# Editing a minibinder against a Por secretion system sorting domain protein

The target was a Por secretion system C-terminal sorting domain-containing protein from Prolixibacteraceae, possibly just one domain of it.

Target sequence: MMYEAPFKSVLIVSPNPTSGETTVSIEPEVTKDEFLKSTSTETTLDENTEWDIEVYDNMQSLKLKKQKLKGKSTRIGTQSWKEGVYMVRVKYNGEILTGKLIVK

Starting binder: NIGSLKGAKFLLRVGMRILREQFEEVIGDDDKLWVEVNTELNEIDDIALKKLKSPKLRLKVIRLLKRTVKNVKISKSNAVSTARKIKREFRAIN

The two are predicted to dock like this:
């Protein structure tokens, strides 16, 4: 039996929907049970892992691309974007994380 | 540690993500309902974050969030009213 500590990341986009600025963050996946039992901060402070982000509109046209980001989050300004559904695609630590962003 | 603002902000982000997932399970592909519910959840997040900055209220905010995540029962037909009830509960923290 091979033991591996589970380590997964999730993509958080907030506020979502947005009418202006939103933040895309990468966080460790925390289960409901882990959250309910938590009494202390669990931080993953690996701010040196580089990651990339792309955002596509509903016609799959690239609206934004940032590469070699560090830290856990980046801000996205959507003030000039048409209202609609966008696809956020993040490459982090060898994984592709995706999420929906709604611009109003 | 809930006592620090940084730790409490982390717990708020995690709890709000879990709460959004619970709503999204019942919303499915209904985009109009998704927008309506998530607009309420954004307001809850904002209210909670502002109160979290007060050391006096910080534990109360996290405790309410945990109780909500643990106990909330959501159906498609009550999703908006449930989000609004939760918002009222966070507003009431003093």
């Amino acid at each position: 039996m091979m033991y591996e500590a589970p380590f997964k990341s999730v993509l958080i986009v907030s506020p979502n929907p947005t009418s202006g600025e939103t933040t895309v963050s990468i966080e460790p996946e925390v289960t409901k049970d882990e959250f309910l039992k938590s009494t202390s901060t669990e931080t993953t402070l690996d701010e040196n892992t580089e990651w990339d982000i792309e955002v596509y509109d509903n016609m799959q046209s690239l609206k934004l691309k940032k590469q070699k980001l560090k830290g856990k989050s980046t801000r996205i300004g959507t003030q000039s974007w048409k209202e609609g559904v966008y696809m956020v695609r993040v490459k982090y630590n060898g994984e592709i994380l995706t999420g929906k962003l709604i611009v109003k | 540690n809930i006592g620090s603002l940084k730790g409490a902000k982390f717990l708020l982000r995690v709890g709000m993500r879990i709460l959004r997932e619970q709503f999204e399970e019942v919303i499915g592909d209904d985009d109009k309902l998704w927008v309506e519910v998530n607009t309420e959840l954004n307001e809850i997040d904002d209210i909670a974050l502002k109160k979290l900055k007060s050391p006096k209220l910080r534990l109360k905010v996290i405790r309410l969030l945990k109780r909500t995540v643990k106990n909330v029962k959501i159906s498609k037909s009550n999703a908006v009213s449930t989000a609004r009830k939760i918002k009222r509960e966070f507003r009431a923290i003093n």

Every structure and outcome here reflects a computational prediction, with nothing measured at the bench.

## Helix 2 and the binder's N-terminal end

We began with N38F, in the binder's second helix, where Asn38 only grazed the target's Asn16 and Pro17. Against the starting design, the N38F variant won on predicted affinity, and it became the parent, the design on which further edits were made.

The phenylalanine brushed those same loop residues just as lightly. An aromatic ring may be a better neighbour for proline than a polar amide is. Elsewhere, the binder's Arg13 was no longer near the like charge of the target's Lys72, though neither observation firmly explained the gain.

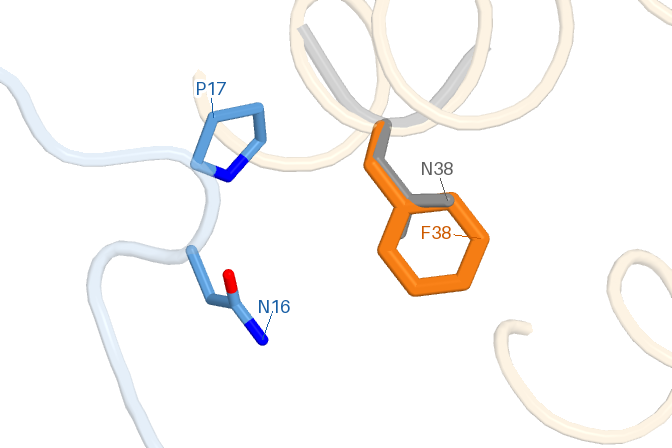
N38F beside the target's Asn16 and Pro17, with the old side chain in gray, the new one in orange and target residues in blue. The close-ups each come from a single predicted structure, whose polar contacts are dashed; only those that persist from model to model count as bonds in the text.

The next round tried N1S at the tip of the binder's N-terminal loop, where Asn1 lay lightly against the target's Thr39 and Thr41. In the N1S variant, predicted recognition of the target was about equal to the parent's, so Asn1 stayed.

Serine made no lasting contact, and the binder's Arg13 was back near the target's Lys72. The asparagine's glancing contacts had probably been worth little.

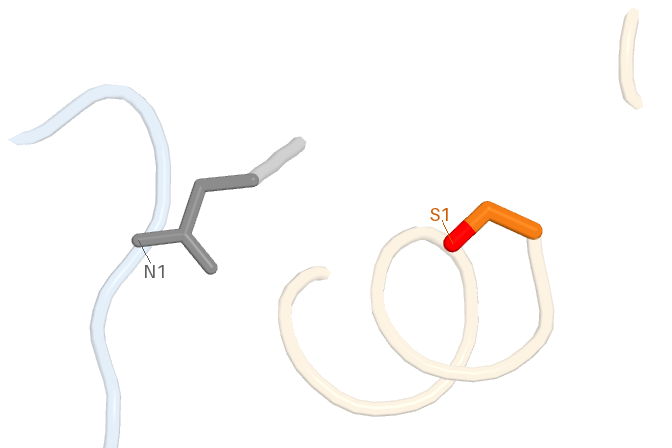
N1S, with the old binder laid onto the new pose and no target residue close enough to draw.

Then came G7N+D45F, in helices 1 and 2. Neither Gly7 nor Asp45 of the binder had been in regular contact with the target. With G7N+D45F, the target was predicted to be held more tightly, and both edits went into the parent.

Asn7 now skimmed the target's Ser40, while Phe45 remained out of contact. The binder's Arg20 gained a hydrogen bond to the backbone of the target's Asn16. On the other hand, its Phe10 left the target's Glu42, and its Arg13 sat near Lys72. Replacing a flexible glycine may have steadied the helix, but we could not give either edit the credit alone.

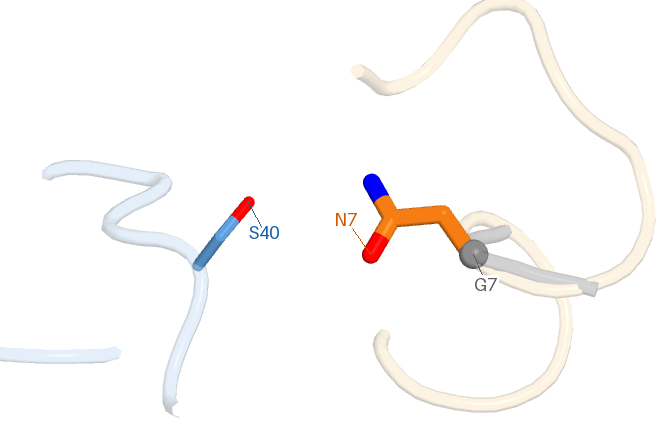
G7N, shown with the target's Ser40.

## Around the target's Lys100, Pro17 and Phe35

E24K reversed a charge in helix 1, where the binder's Glu24 sat at the fringe of the target's Lys100. Introducing E24K decreased the binder's predicted affinity, and the edit was dropped.

Lys24 found no partner, and the binder's Trp34 lost its packing against Lys100. A new hydrogen bond from the binder's Lys66 to the backbone of the target's Leu36 apparently did not compensate. The likely reason was electrostatic: even a loosely placed carboxylate can attract a lysine, whereas another lysine repels it.

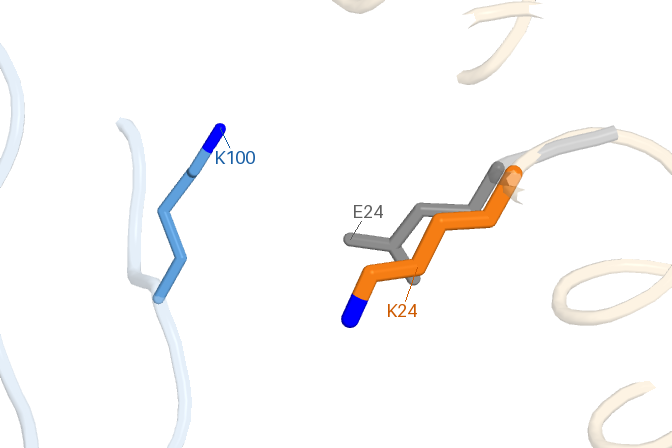
E24K, shown with the target's Lys100.

The following round combined N1F+F38Y. In this parent, the binder's Asn1 grazed the target's Ser40, and its Phe38 grazed Asn16 and Pro17. For N1F+F38Y, predicted binding was far lower, and neither edit was kept.

Phe1 had no stable contact, although Tyr38 settled against the target's Pro17. The binder's Phe10 and Arg13 both reached the target's Glu42, the arginine forming a salt bridge and moving away from Lys72. However, the binder's Arg20 and Thr39 lost their hydrogen bonds to the target's Asn16 backbone and Lys104, respectively. Those losses may have outweighed the gains, but we could not tell which edit was responsible.

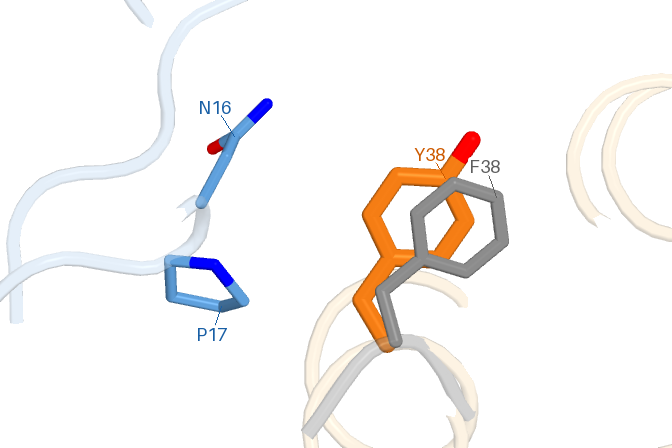
F38Y, shown with the target's Asn16 and Pro17.

In helix 3 we tried V69W. The binder's Val69 rested against Lys32 and Phe35, in a helical stretch of the target. The V69W variant's computed binding underperformed the parent's by a wide margin, so valine remained.

Tryptophan touched the target's Lys32 and Leu36 but no longer Phe35, and the binder's Lys70 came off Leu36. Meanwhile, the binder's Phe10 picked up the target's Ser40 and Glu42, and its Arg13 paired with Glu42. The bulky ring was probably too large for a space that valine filled neatly, so the surrounding packing shifted.

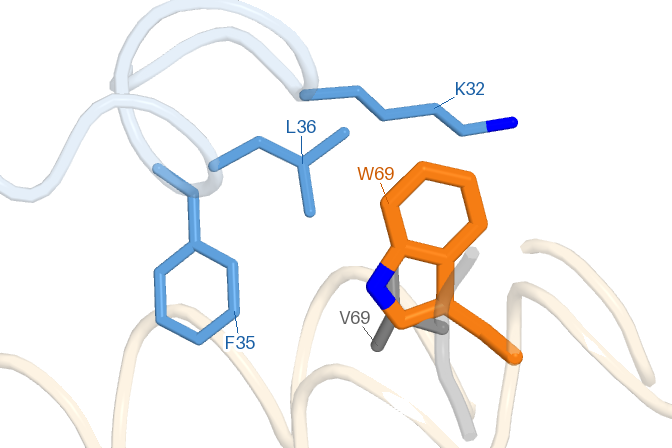
V69W among the target's Lys32, Phe35 and Leu36.

## Positions along helices 1 and 2

L41F changed a helix 2 residue, the binder's Leu41, that had no sustained contact with the target. Against the parent, the L41F variant won on predicted affinity, and it was carried forward.

Phe41 did not engage the target either, and no contacts changed elsewhere. The ring might have improved packing within the binder, but the interface itself offered no explanation.

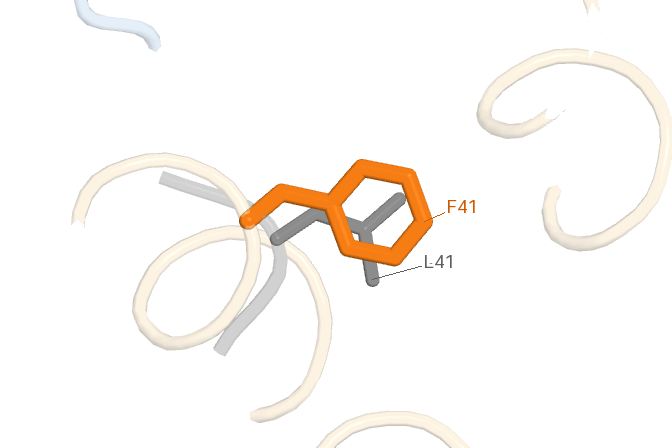
L41F, with no target residue near enough to be drawn.

Next was L11P+D31E. The binder's Leu11, in helix 1, leaned on the target's Phe35, while its Asp31, in helix 2, formed a salt bridge with Lys100. In the L11P+D31E variant, modelled recognition was about equal to the parent's, and the pair was set aside.

Pro11 only brushed the target's Phe35 and Ser40. Glu31 gave up the salt bridge and skimmed Val85 and Ile102. Elsewhere, the binder's Phe10 met the target's Val30, and its Lys66 hydrogen-bonded to the Phe35 backbone. These gains perhaps offset the losses. Proline usually strains a helix, so a tie for the pair was weak grounds for trusting either edit alone.

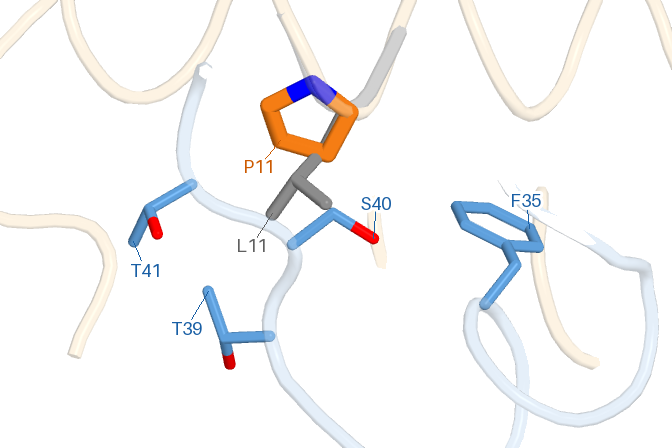
L11P, shown with the target's Phe35, Thr39, Ser40 and Thr41.

## The target loop from Ser38 to Glu42

With N7D we returned to the binder's Asn7, which now lay loosely along the target's Ser40, Thr41 and Glu42. Had N7D been adopted, the target would have been held about equally tightly, by prediction, so the parent stood.

Aspartate lost those light contacts. The binder's Lys66 switched its hydrogen bond from the backbone of the target's Ser38 to that residue's side chain. The asparagine's touch on this loop seemed to contribute little.

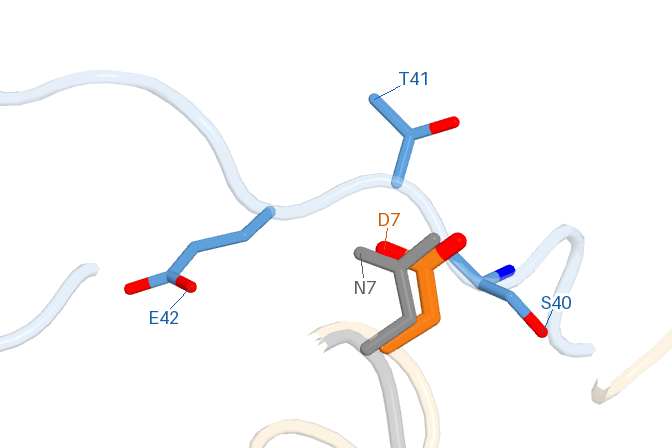
N7D, shown with the target's Ser40, Thr41 and Glu42.

I2L followed, in the binder's N-terminal loop, where Ile2 sat against the target's Thr39. Introducing I2L left predicted affinity essentially unchanged, and isoleucine was retained.

Leucine did not hold on to Thr39 or find another partner. As with N1S, a contact from this end of the chain vanished at no clear cost, perhaps because the segment was mobile anyway.

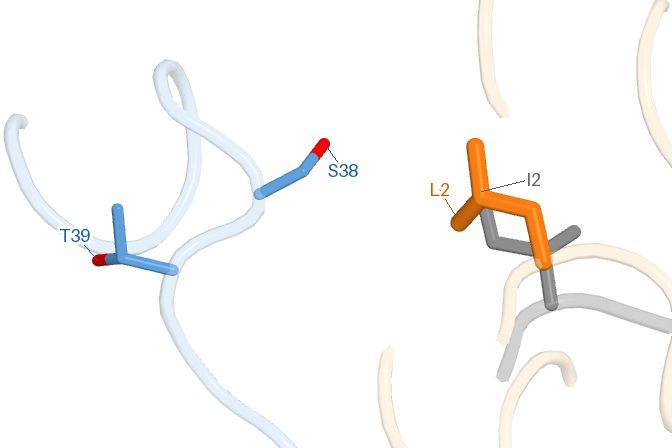
I2L, shown with the target's Ser38 and Thr39.

## The target's Pro15 to Pro17 loop and Lys104

The next edit was N42R, in helix 2. The binder's Asn42 nestled against the target's Pro15 and hydrogen-bonded to the backbone of Asn16 and Pro17. For N42R, computed binding was far lower, and Asn42 stayed.

Arginine made no dependable contact, and the binder's Thr39 also lost its hydrogen bond to the target's Lys104. A short amide can meet backbone groups at close range. The long, charged arginine probably could not reproduce that geometry.

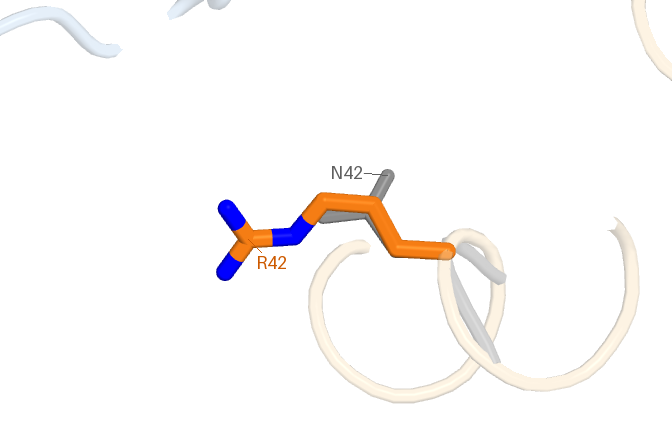
N42R, with the old binder laid onto the new pose and no target residue within drawing range.

One helical turn away, T39D altered the binder threonine that hydrogen-bonded to the target's Lys104. The T39D variant's predicted binding paralleled the parent's, so the edit was not taken up.

Asp39 lay against Lys104 and formed a salt bridge with it. Why was that no gain? An exposed charge pair must compete with water, so it may have been worth no more than the hydrogen bond it replaced.

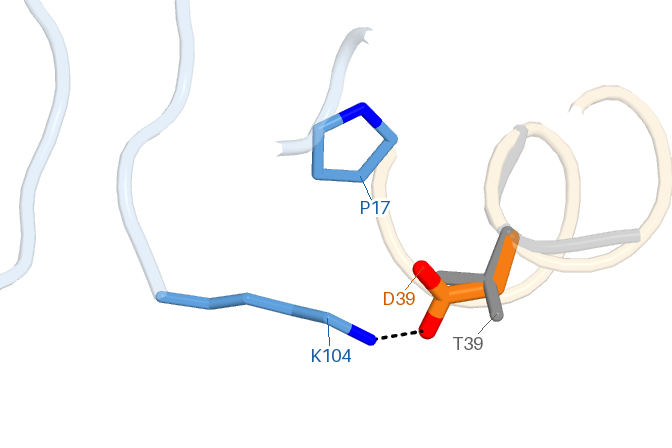
T39D, shown with the target's Pro17 and Lys104.

R20W addressed the same region from helix 1, where the binder's Arg20 donated a hydrogen bond to the backbone of the target's Asn16. Against the parent, the R20W variant lost heavily on predicted affinity and was discarded.

The variant could not be placed reliably on the target, so we had no new contacts to interpret. Plausibly, a rigid tryptophan could not replace arginine's flexible reach toward that backbone.

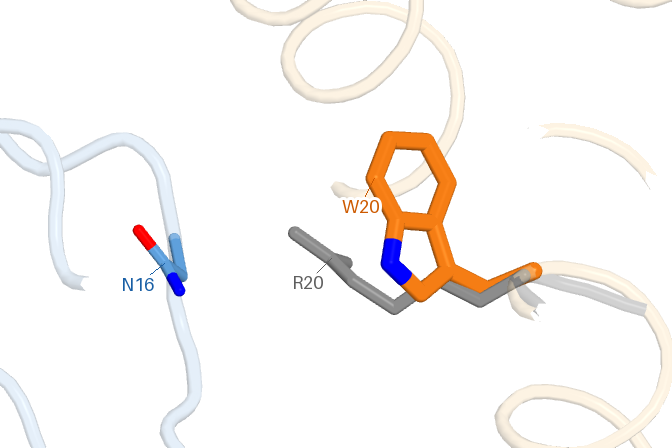
R20W near the target's Asn16, with the variant laid onto the earlier design's pose.

## Helix 1 and the target's loops and strands

N7R put a long, positive side chain where the binder's Asn7 skimmed the target's Ser40, Thr41 and Glu42. In the N7R variant, predicted recognition was about equal to the parent's, and we kept asparagine.

Arg7 hydrogen-bonded to the backbone of the target's Ser38 and Ser40. The binder's Lys66 traded the Ser38 backbone for that serine's side chain and the Leu36 backbone. With neutral, negative and positive residues all faring alike, position 7 looked tolerant, perhaps because the facing loop could adjust.

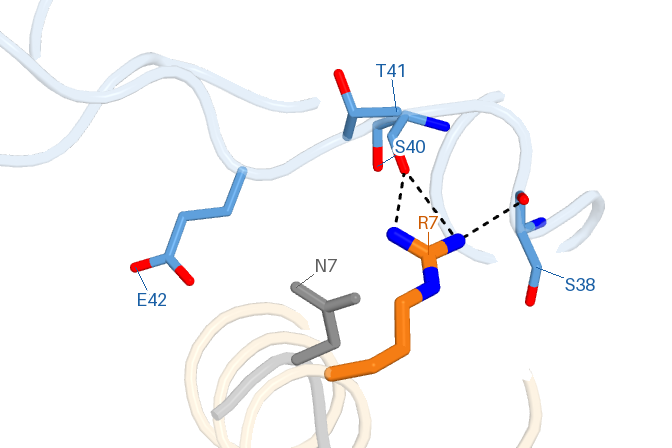
N7R, shown with the target's Ser38, Ser40, Thr41 and Glu42.

Then came R17M+N42F. The binder's Arg17 lay across the target's strand residues Val10 and Ile12 and hydrogen-bonded to the Val30 backbone. Its Asn42 held the loop from Pro15 to Pro17. With R17M+N42F, the target was expected to be held far more weakly, and both edits were rejected.

No trustworthy arrangement of the complex emerged. Neither new side chain could supply the hydrogen bonds of the old one, which was a likely cause. Given the N42R result, losing Asn42 might have been enough, so the cost of R17M remained unknown.

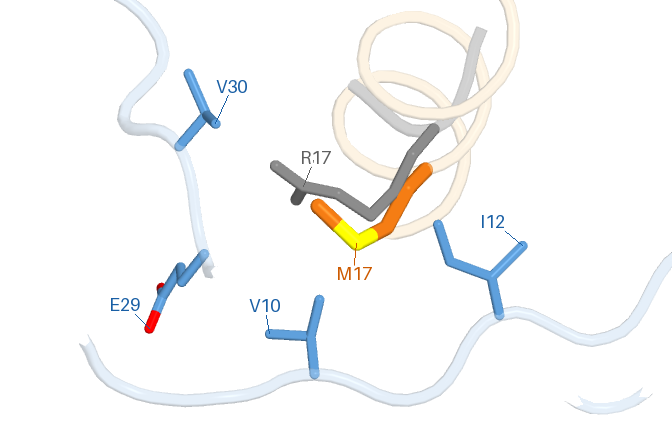
R17M, shown with the target's Val10, Ile12, Glu29 and Val30.

We also tried R13V+L65Y. The binder's Arg13 lay against the target's Glu27 and made a salt bridge with it, while Leu65, in helix 3, touched the target's Phe35. Introducing R13V+L65Y left predicted affinity about unchanged, and the parent stood.

Val13 met the target's Ile12 instead, Tyr65 kept the contact with Phe35, and the binder's Phe10 gained Val30. Added nonpolar packing may have balanced the lost salt bridge, although the edits were never separated.

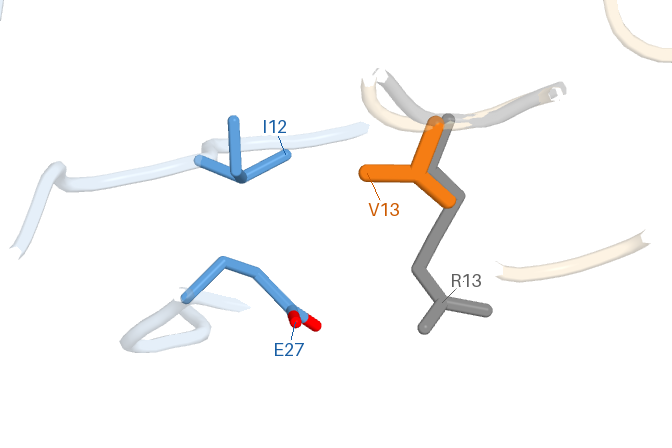
R13V, shown with the target's Ile12 and Glu27.

## What this target wants from a binder

The best design overall carried G7N+N38F+L41F+D45F. It was predicted to bind far better than the starting design, with a confidently modelled interface.

Final binder: NIGSLKNAKFLLRVGMRILREQFEEVIGDDDKLWVEVFTEFNEIFDIALKKLKSPKLRLKVIRLLKRTVKNVKISKSNAVSTARKIKREFRAIN

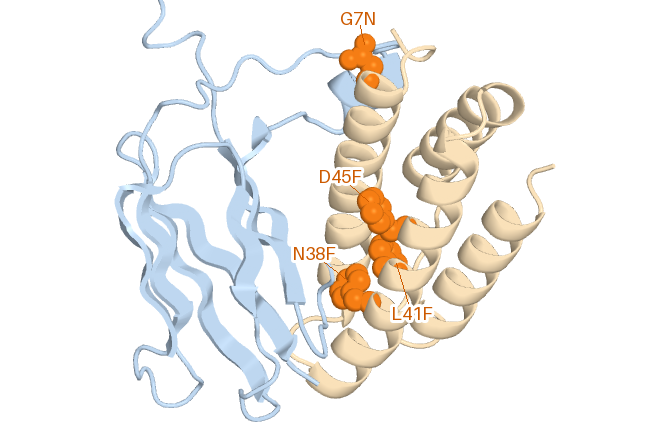
The whole final complex, with the target in pale blue, the binder in pale orange and the side chains that differ from the start as orange spheres.

So what did the predictions favor? Around the target's Phe35, they kept a nonpolar cluster of the binder's Leu11, Val14, Ile18, Leu65 and Val69, with its Lys66 and Lys70 covering the target's Leu36. Position 69 appeared to need a compact side chain.

At the target's Pro15 to Pro17 loop, they favored side chains able to hydrogen-bond to backbone: the binder's short Asn42 and long Arg20. The binder's Arg17 played a similar role at the target's Val30, while its Trp34 and Val35 covered the target's Ile102, though none of those was tested alone. Near the target's Lys100, glutamate was preferred to lysine at binder position 24, and either threonine or aspartate at binder position 39 suited the target's Lys104.

The predicted gains came from edits with little or no direct contact, notably phenylalanines at binder positions 38 and 41, while an added salt bridge or extra hydrogen bonds did not guarantee improvement. Overall, the predictions favored keeping the central contacts and exploring around them, while avoiding bulk at position 69, positive charge at 24, and the loss of Arg20 or Asn42.